# Mutational analysis of an antibody Fv modelled against clostridial rubrerythrin

The helical site on rubrerythrin from Clostridia poses a mixed chemical problem. Methionines and small glycine and alanine residues offer a nonpolar surface, but they lie among glutamates, basic residues and amides that are costly to strip of water. A binder must cover the first group while accommodating the second. All structures here are computed, and every effect on binding is a prediction drawn from them rather than a measurement.

Target sequence: MDSNNMMNTRDCLQRAWNNSMELVRDFEMYSKNIDDSKVSSTFKKMAEEQGMMAHNLRELFNQYDSQQK

Starting Fv: VH: EVQLVESGGGLVQPGGSLRLSCAASGFTFSVNIIHWVRQAPGKGLEWVASINIALGITSYADSVKGRFTISADTSKNTAYLQMNSLRAEDTAVYYCARPRRTLVDDKLILDSFYWGQGTLVTVSS VL: DIQMTQSPSSLSASVGDRVTITCRASQSIGNNLAWYQQKPGKAPKLLIYSASNLQSGVPSRFSGSRSGTDFTLTISSLQPEDFATYYCQQLNSGRATFGQGTKVEIK

Computed backbone of the complex, before any changes:
Amino acid sequence: MDSNNMMNTRDCLQRAWNNSMELVRDFEMYSKNIDDSKVSSTFKKMAEEQGMMAHNLRELFNQYDSQQK
Amino acid sequence: EVQLVESGGGLVQPGGSLRLSCAASGFTFSVNIIHWVRQAPGKGLEWVASINIALGITSYADSVKGRFTISADTSKNTAYLQMNSLRAEDTAVYYCARPRRTLVDDKLILDSFYWGQGTLVTVSS
Amino acid sequence: DIQMTQSPSSLSASVGDRVTITCRASQSIGNNLAWYQQKPGKAPKLLIYSASNLQSGVPSRFSGSRSGTDFTLTISSLQPEDFATYYCQQLNSGRATFGQGTKVEIK
Repeated sequence: MDSNNMMNTRDCLQRAWNNSMELVRDFEMYSKNIDDSKVSSTFKKMAEEQGMMAHNLRELFNQYDSQQK
Repeated sequence: EVQLVESGGGLVQPGGSLRLSCAASGFTFSVNIIHWVRQAPGKGLEWVASINIALGITSYADSVKGRFTISADTSKNTAYLQMNSLRAEDTAVYYCARPRRTLVDDKLILDSFYWGQGTLVTVSS
Repeated sequence: DIQMTQSPSSLSASVGDRVTITCRASQSIGNNLAWYQQKPGKAPKLLIYSASNLQSGVPSRFSGSRSGTDFTLTISSLQPEDFATYYCQQLNSGRATFGQGTKVEIK
């Protein structure tokens, strides 16, 4: 990635948070729609873990953004 | 299954110290948040402290700031509340709690708790 | 800190009555409010999350609503098992605040 395409810290946090939320929504949907109980329960667990990661990325973003005026 | 098991409660003299433990299972501890909430006999619920384990961020109620320390050991999946300079008004059942994660209209919401069963701390001469 | 002012502190009611409990937040919290039921010697039990969402396994006679910073828990037809103490709770930036509680007693 050349310097003109480098994402700054704020953009990295924002993008990571957004992408993580998409995975949370997808994993939740998969867990509800898949018949195989092992696969369904695995996605339910992954949705929980991904949700906590998304929350923590949002917290970092909000803290970083408030410090950058 | 999310489980939170508190231990370490007991009888202690004013000015004494006590360490409470919250053993966690059924979820990924290292990315989570642990809260302590207490309830004095016949009284309401009072939030005490929290730790965001991944971010290392702690918060305390004004009533305990400077006397209580929350911590977590990810190798043991256990959170702790170190209580120093205990006073009679610290007498309470202490609950360990963890936020519930919900999706409401495709938004991530953490506005409610899973609760442990509580451990009683009595501060009395 | 966000204060939650809950009212009434207690009420007496009969089986079948409609019961209304209110909480007011000292500042905007959106829909980020939970309602709990607590019986003596037990941990709080979640009834409502995100102001109006009924928790799984909770009877449909329980409902929650919001108007601005005012939140309401309603029990449409009080049952014998509903005599308990009720709390509202907000959670923001790793800090929680509870209302003072409302004890619902048999008239």

Numbering is sequential along each chain and follows no antibody scheme. Antibody residues are heavy-chain unless marked light-chain, and target residues are labelled as such. Each step is compared with the parent, the best design up to that point. Mutations come in groups, so their individual roles are inferred.

## Step 1: heavy-chain Leu55→Ala/Asp106→Gly/Leu108→Ile

Leu55 in CDR-H2 rests on target Asn56 and Leu60. In CDR-H3, Asp106 contacts target Arg25 and makes a backbone hydrogen bond there, while Leu108 covers target Met21, Gly51, Ala54 and His55. The variant scores far below the parent and has no reliable pose. Lost nonpolar surface, a looser loop and altered branching could each contribute.

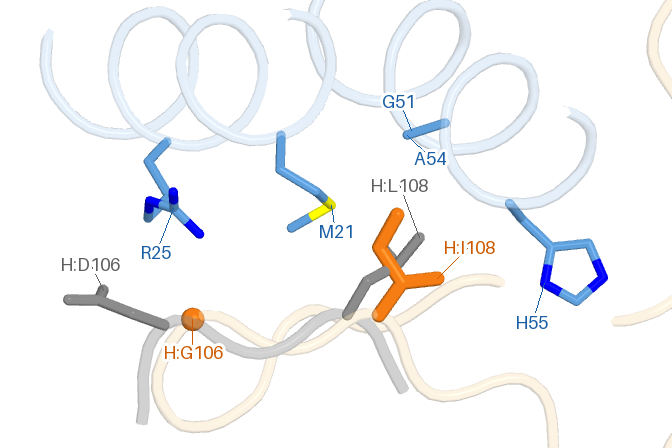
Heavy-chain Leu108→Ile/Asp106→Gly near target Met21, Arg25 and His55, with old side chains gray, new ones orange and target residues blue. Here and below, any dashes link polar atoms that lie close in one sampled model; only those that persist from model to model count as bonds in the text.

## Step 2: heavy-chain Val31→Ile/Asn32→Trp/Thr58→Ile

Val31 and Asn32 in CDR-H1 both lie against target Met52, and Val31 makes a backbone hydrogen bond with target Asn56. Thr58 has no stable contact. Computed binding goes up, and this variant becomes the parent.

Ile31 keeps its predecessor's contacts and reaches target Glu49. Trp32 lies on target Glu48 and Met52 and hydrogen-bonds to target Glu49, while Ile58 stays clear. An indole plausibly suits this border, offering a broad nonpolar face and an NH donor. Elsewhere, Arg101 loses its salt bridge to target Glu48 and Asp106 its backbone bond.

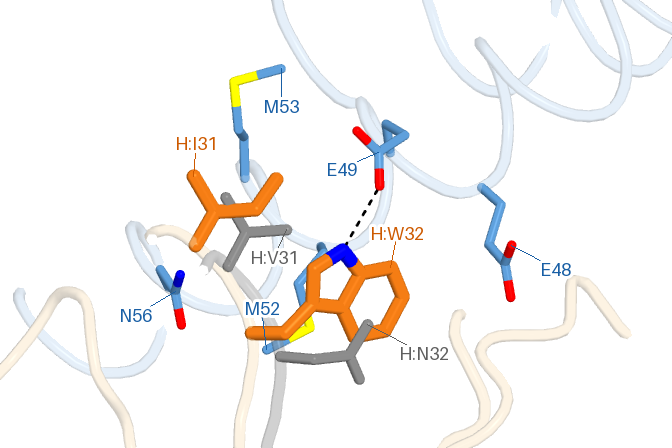
Heavy-chain Val31→Ile/Asn32→Trp beside target Glu48, Glu49, Met52 and Asn56.

## Step 3: heavy-chain Leu55→Asn/Asp106→Ser/Leu108→Glu

Leu55 sits on target Asn56 and Leu60, Leu108 fills the patch around target Gly51, and Asp106 now only grazes target Met21 and Arg25. The set is predicted to be very harmful, leaving no dependable pose. Burying a carboxylate on that largely nonpolar patch is one likely cost.

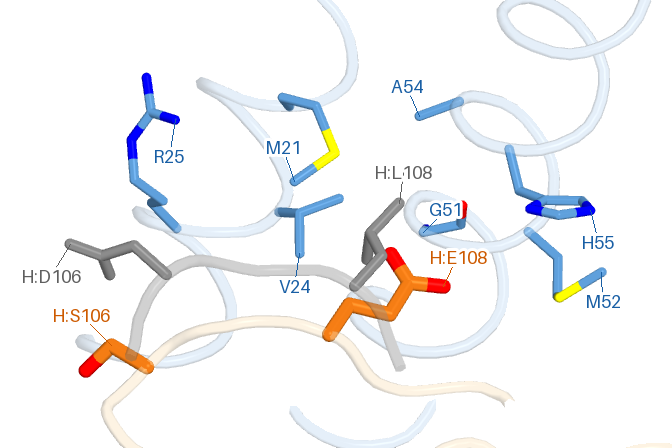
Heavy-chain Leu108→Glu/Asp106→Ser with target Met21, Arg25, Gly51 and His55.

## Step 4: heavy-chain Phe27→Thr/Arg98→Ser/Leu108→Gly

Phe27 brushes target Glu49, Arg98 forms a salt bridge with target Glu48, and Leu108 spans target Met21 to His55. Computed binding goes down sharply, and the placement is uncertain. Serine cannot supply the charge, and glycine probably leaves the Leu108 patch empty.

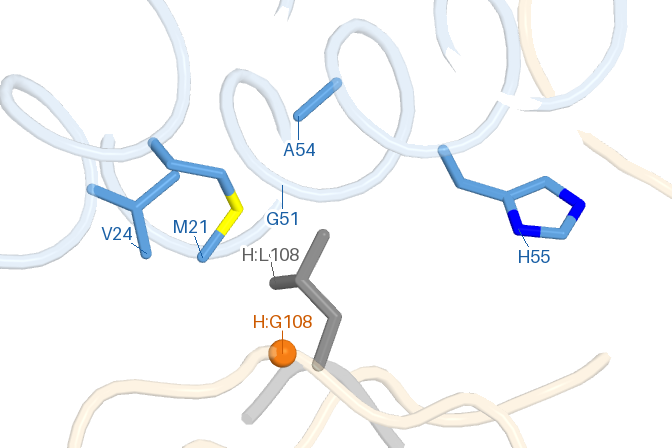
Heavy-chain Leu108→Gly opposite target Met21, Gly51, Ala54 and His55.

## Step 5: heavy-chain Ile33→Pro/Asp106→Leu/Leu110→Phe

Ile33 and Leu110 share target Met52, with Leu110 also on target His55. Asp106 is marginal. This variant scores below the parent. Pro33 and Phe110 retain the same partners and Leu106 settles against target Arg25, though Arg101 loses a hydrogen bond to the backbone of target Ala47. The contacts do not clearly explain the decline.

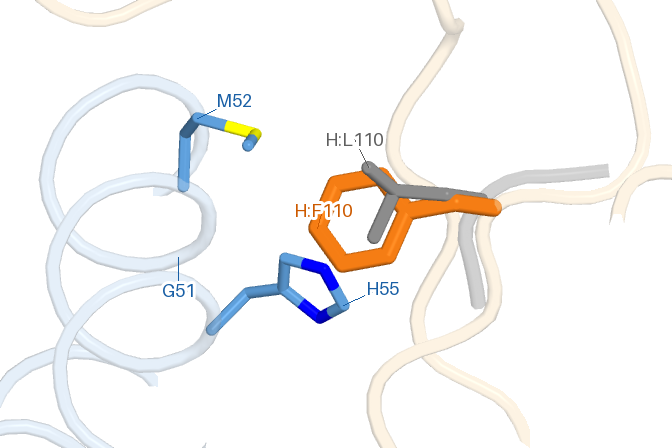
Heavy-chain Leu110→Phe next to target Gly51, Met52 and His55.

## Step 6: heavy-chain Ile31→Leu/Arg100→Tyr/Leu108→Trp

Ile31 touches target Glu49, Met52 and Asn56, Arg100 skims target Glu48, and Leu108 occupies the patch at target Gly51 and Ala54. The combination is predicted to be harmful. Leu31 adds target Met53, Tyr100 finds no partner, and Trp108 no longer contacts target Ala54. The large ring may fit the patch less closely than leucine.

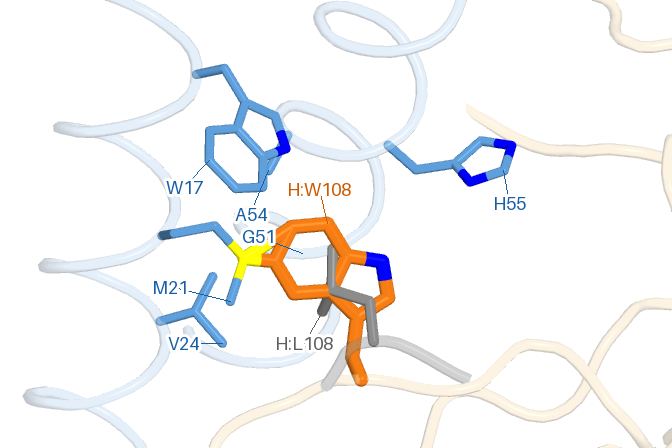
Heavy-chain Leu108→Trp among target Trp17, Met21, Gly51, Ala54 and His55.

## Step 7: heavy-chain Phe27→Pro/Leu55→Phe/Leu103→Tyr

Phe27 lies at the edge of target Glu49, Leu55 meets target Asn56 and Leu60, and Leu103 in CDR-H3 rests on target Val24, Arg25 and Glu28. The result scores far below the parent, without a trustworthy pose. The rings may fit poorly where the leucines sat, and proline may distort CDR-H1.

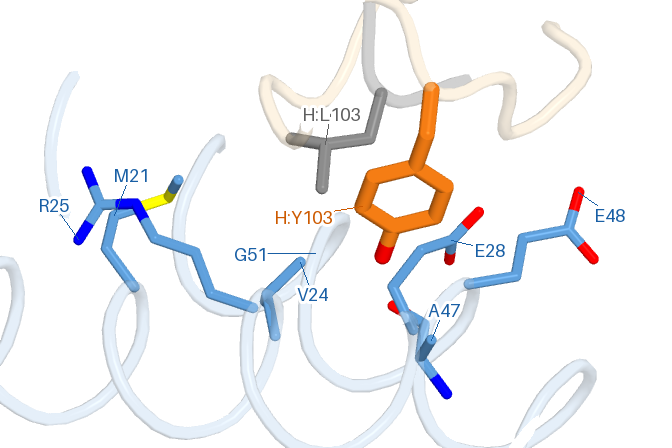
Heavy-chain Leu103→Tyr, laid onto the parent's pose, near target Val24, Arg25 and Glu28.

## Step 8: heavy-chain Ile31→Phe/Leu103→Arg/Asp106→Asn

Ile31 packs against target Glu49 and Met52 and bonds to target Asn56. Leu103 covers target Val24, Arg25 and Glu28, with Asp106 on the periphery. Computed binding goes down steeply.

Arg103 gains a salt bridge to target Glu28 but leaves target Val24, and Asn106 stays peripheral. Phe31 trades target Met52 and Asn56 for Met53. Trp32 and Arg98 also lose their polar links to the target's glutamates, so new ion pairs apparently cannot offset the disruption.

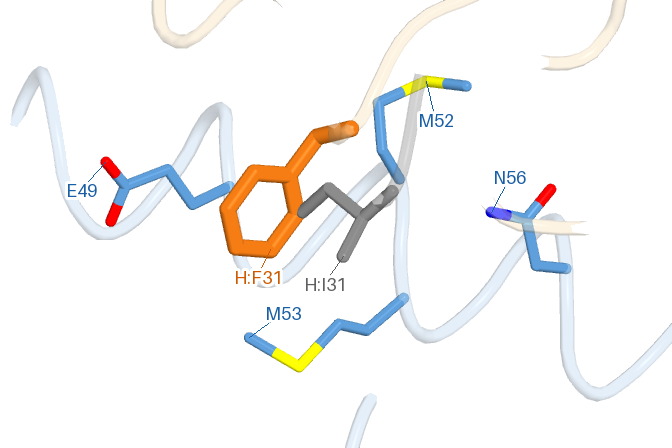
Heavy-chain Ile31→Phe with target Glu49, Met52, Met53 and Asn56.

## Step 9: heavy-chain Ile33→Tyr/Arg98→Tyr/Leu103→Pro

Ile33 contacts target Met52, Arg98 pairs with target Glu48, and Leu103 lies across target Val24, Arg25 and Glu28. These mutations are predicted to be strongly harmful. Tyr33 shifts to target His55 and hydrogen-bonds there, Tyr98 moves onto target Met52, and Pro103 keeps only target Glu28. The lost salt bridge and reduced coverage probably outweigh the gains.

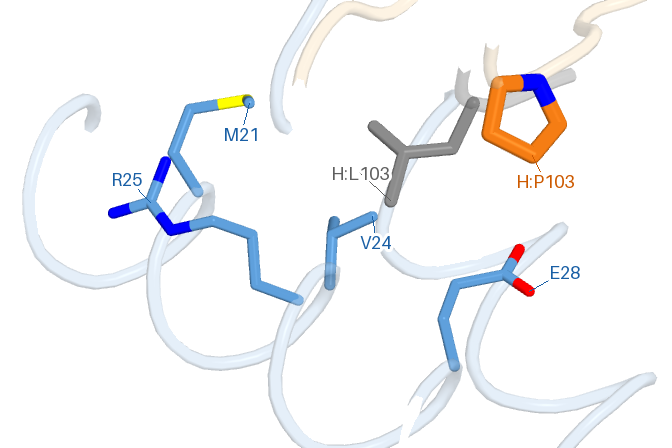
Heavy-chain Leu103→Pro facing target Val24, Arg25 and Glu28.

## Step 10: heavy-chain Trp32→Ile/Ile33→Gln/Asp106→Tyr

Trp32 engages target Glu48, Glu49 and Met52, Ile33 adjoins the same methionine, and Asp106 lightly touches target Met21 and Arg25. The variant scores far below the parent and cannot be placed with confidence. Changing two neighbours together may strip too much nonpolar cover from target Met52.

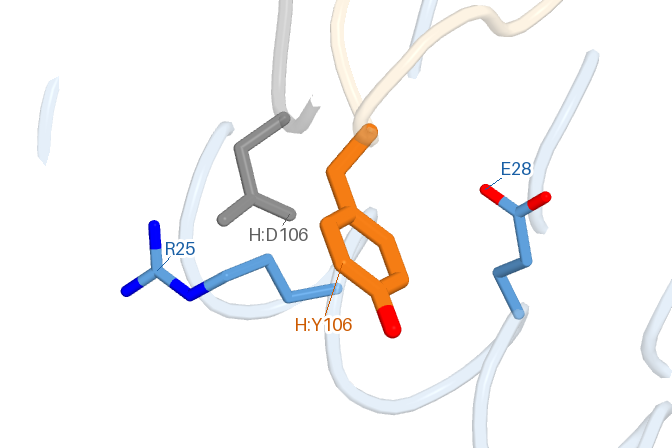
Heavy-chain Asp106→Tyr beside target Arg25 and Glu28.

## Step 11: heavy-chain Gly26→Ala/Leu108→Phe/Leu110→Phe

Gly26 grazes target Lys45. Leu108 covers target Met21, Gly51, Ala54 and His55, and Leu110 covers target Met52 and His55. Computed binding goes down. Yet every contact at these positions persists, and Phe108 adds target Val24. The cause is not evident, although paired rings might strain CDR-H3.

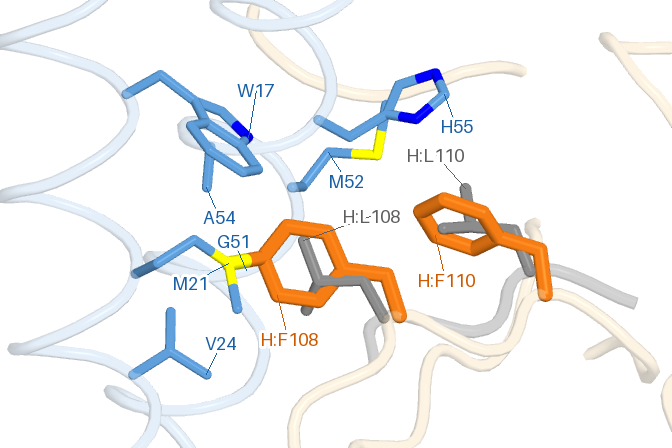
Heavy-chain Leu108→Phe/Leu110→Phe over target Met21, Val24, Met52 and His55.

## Step 12: heavy-chain Ile31→Thr/Trp32→Leu/Arg100→Tyr

Ile31 and Trp32 together hold target Glu49 and Met52, while Arg100 just reaches target Glu48. The change is predicted to be very harmful. Thr31 makes only glancing contacts, Leu32 and Tyr100 make no lasting ones, and Arg98 loses its salt bridge. Phe27 moves against target Glu48 and Glu49, suggesting that CDR-H1 sits differently and gives up its hold on the methionine.

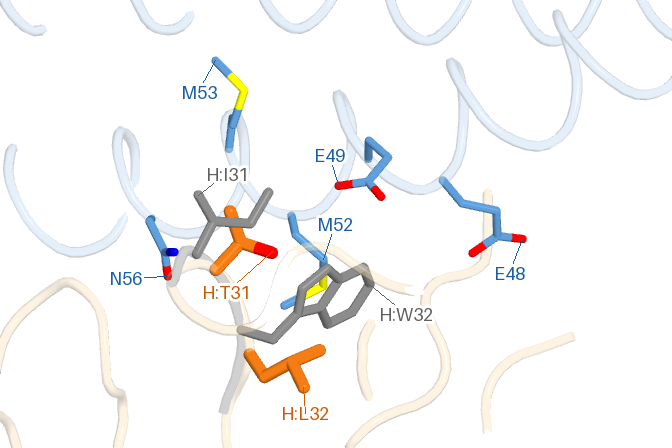
Heavy-chain Ile31→Thr/Trp32→Leu near target Glu48, Glu49, Met52 and Asn56.

## Step 13: heavy-chain Phe27→Ser/Leu103→Val/Tyr114→Asp

Phe27 and Tyr114 skirt target Glu49 and Glu48, respectively, and Leu103 lies on target Val24, Arg25 and Glu28. Computed binding goes down markedly, with no convincing pose. Asp114 could repel target Glu48, valine has less reach, and Phe27 may be needed to support its own loop.

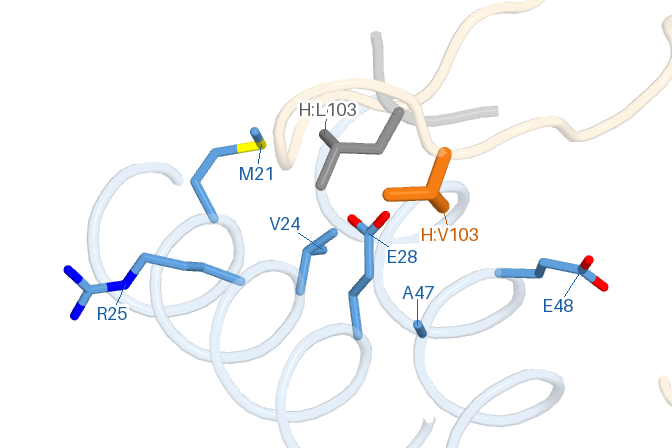
Heavy-chain Leu103→Val with target Val24, Arg25 and Glu28.

## Step 14: heavy-chain Phe27→Leu/Leu55→Phe/Leu108→Arg

Phe27 has a faint contact with target Glu49, Leu55 abuts target Asn56 and Leu60, and Leu108 sits over target Gly51 and Ala54. This design scores far below the parent, and its pose is unresolved. Like glutamate earlier, Arg108 would bring charge to a patch with no obvious countercharge.

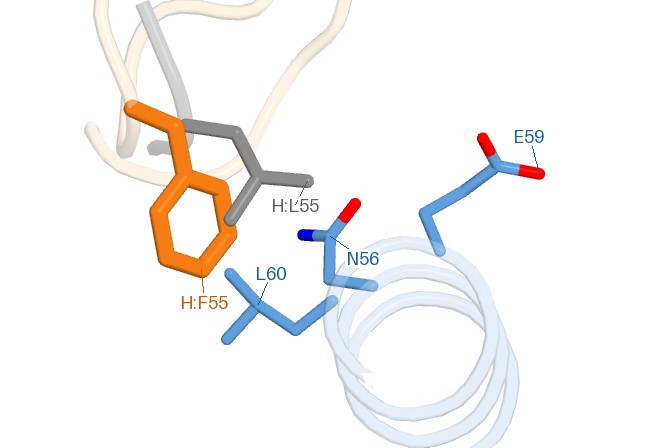
Heavy-chain Leu55→Phe, laid onto the parent's pose, near target Asn56, Glu59 and Leu60.

## Step 15: heavy-chain Arg101→Leu/Asp105→Glu and light-chain Gly94→Ser

Arg101 in CDR-H3 lies against target Glu48 and Gly51 and hydrogen-bonds to the backbone of target Ala47 and Glu48. Neither Asp105 nor light-chain Gly94 holds a contact. The set is predicted to be very helpful and becomes the parent.

Leu101 keeps the packing, makes a backbone hydrogen bond with target Glu48 and extends to target Met52, while Ile31 releases target Glu49. The other new residues remain off the target. Leucine may cover the glycine–methionine surface without the cost of burying a charge, although its effect is not isolated.

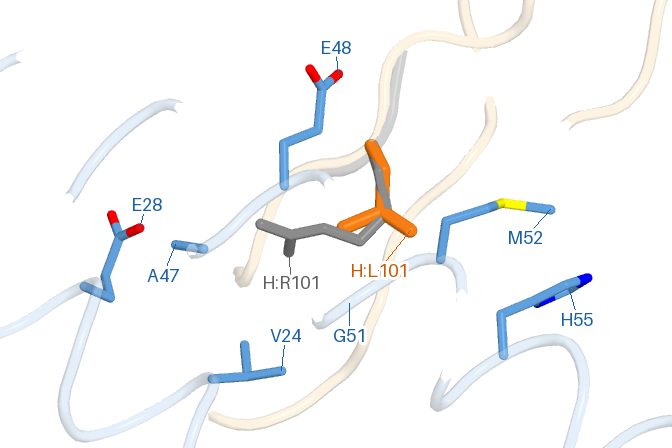
Heavy-chain Arg101→Leu against target Ala47, Glu48, Gly51 and Met52.

## Step 16: heavy-chain Phe27→Asn/Asn52→Met/Leu103→Phe

Phe27 borders target Glu49, Asn52 in CDR-H2 hydrogen-bonds to target Asn56, and Leu103 contacts target Arg25 and Glu28. Computed binding goes down a long way. Both the new methionine and Phe103 touch more of the target, but the amide hydrogen bond disappears. Asn27 makes no contact, and Trp32 loses target Glu48 and Glu49, again suggesting an unsettled CDR-H1.

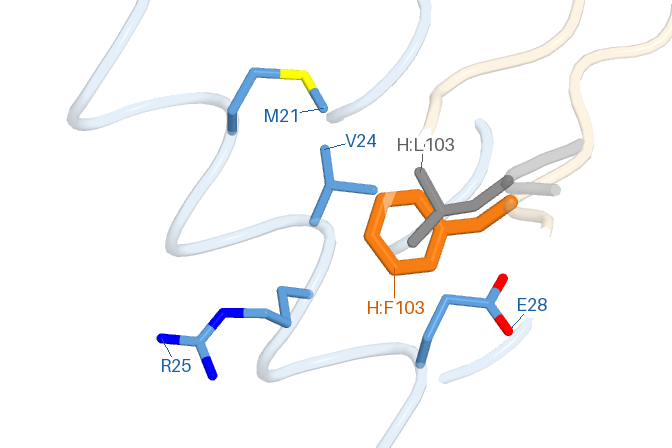
Heavy-chain Leu103→Phe across target Met21, Val24, Arg25 and Glu28.

## Step 17: heavy-chain Trp32→Asn/Ala54→Leu and light-chain Asn53→Tyr

Trp32 contacts target Glu48, Glu49 and Met52, Ala54 brushes target Asn56, and light-chain Asn53 has no steady partner. The mutations are predicted to be harmless, scoring about level with the parent, which is retained. Asn32 keeps only target Met52, and light-chain Tyr53 stays unengaged. New packing of Leu54 on target Asn56 and Ile57 on target Gln63 may compensate, so tryptophan is not indispensable in the model.

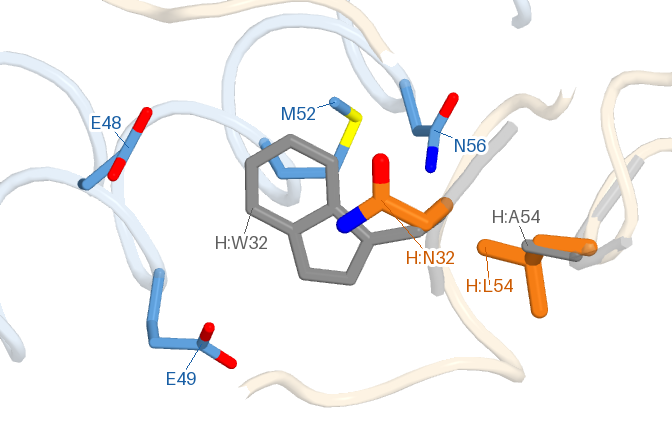
Heavy-chain Trp32→Asn/Ala54→Leu with target Glu48, Glu49, Met52 and Asn56.

## Step 18: heavy-chain Ala54→Leu/Arg100→Lys/Leu108→Phe

Ala54 and Arg100 only graze target Asn56 and Glu48, respectively, whereas Leu108 packs against target Met21, Gly51, Ala54 and His55. The variant scores below the parent. Leu54 again reaches target Asn56 and Lys100 remains marginal. However, Phe108 loses target His55, Leu110 loses target Met52, and Leu55 loses target Leu60. The added bulk may disturb neighbouring contacts.

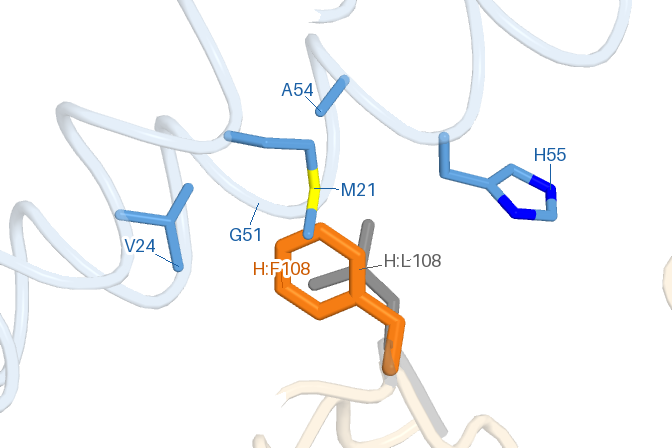
Heavy-chain Leu108→Phe above target Met21, Gly51, Ala54 and His55.

## Final design

The best design is that of step 15, carrying heavy-chain Val31→Ile/Asn32→Trp/Thr58→Ile/Arg101→Leu/Asp105→Glu and light-chain Gly94→Ser. It scores far above the starting Fv, and its interface is predicted with confidence.

Final Fv: VH: EVQLVESGGGLVQPGGSLRLSCAASGFTFSIWIIHWVRQAPGKGLEWVASINIALGIISYADSVKGRFTISADTSKNTAYLQMNSLRAEDTAVYYCARPRLTLVEDKLILDSFYWGQGTLVTVSS VL: DIQMTQSPSSLSASVGDRVTITCRASQSIGNNLAWYQQKPGKAPKLLIYSASNLQSGVPSRFSGSRSGTDFTLTISSLQPEDFATYYCQQLNSSRATFGQGTKVEIK

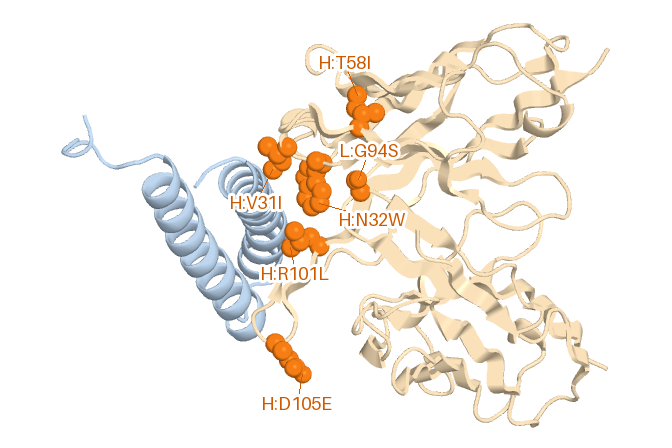
The final complex, with the target pale blue, the Fv pale orange and side chains that differ from the start as orange spheres.

## What the target asks of a binder

The predictions favor a heavy-chain interface built around target Met52, enclosed by Ile31, Trp32, Ile33, Leu101 and Leu110. Leucine is also preferred at heavy-chain 108, over target Met21, Gly51, Ala54 and His55; at 103, on target Arg25 and Glu28; and at 55, on target Asn56 and Leu60. Every group that replaces one of these last three leucines scores lower, although aromatic variants at 108 fare less badly than the others.

Around this core, the models favor matched polar partners: Arg98 for target Glu48, Asp106 for target Arg25, Thr28 and Trp32 for target Glu49, and Asn52 and the Ile31 backbone for target Asn56. Phe27 appears worth keeping despite its slight contact, since every variant lacking it scores far lower.

The predictions argue against charge or a cavity at heavy-chain 108, proline in these contact loops, and exchanging well-fitted leucines for rings merely to touch more of the target.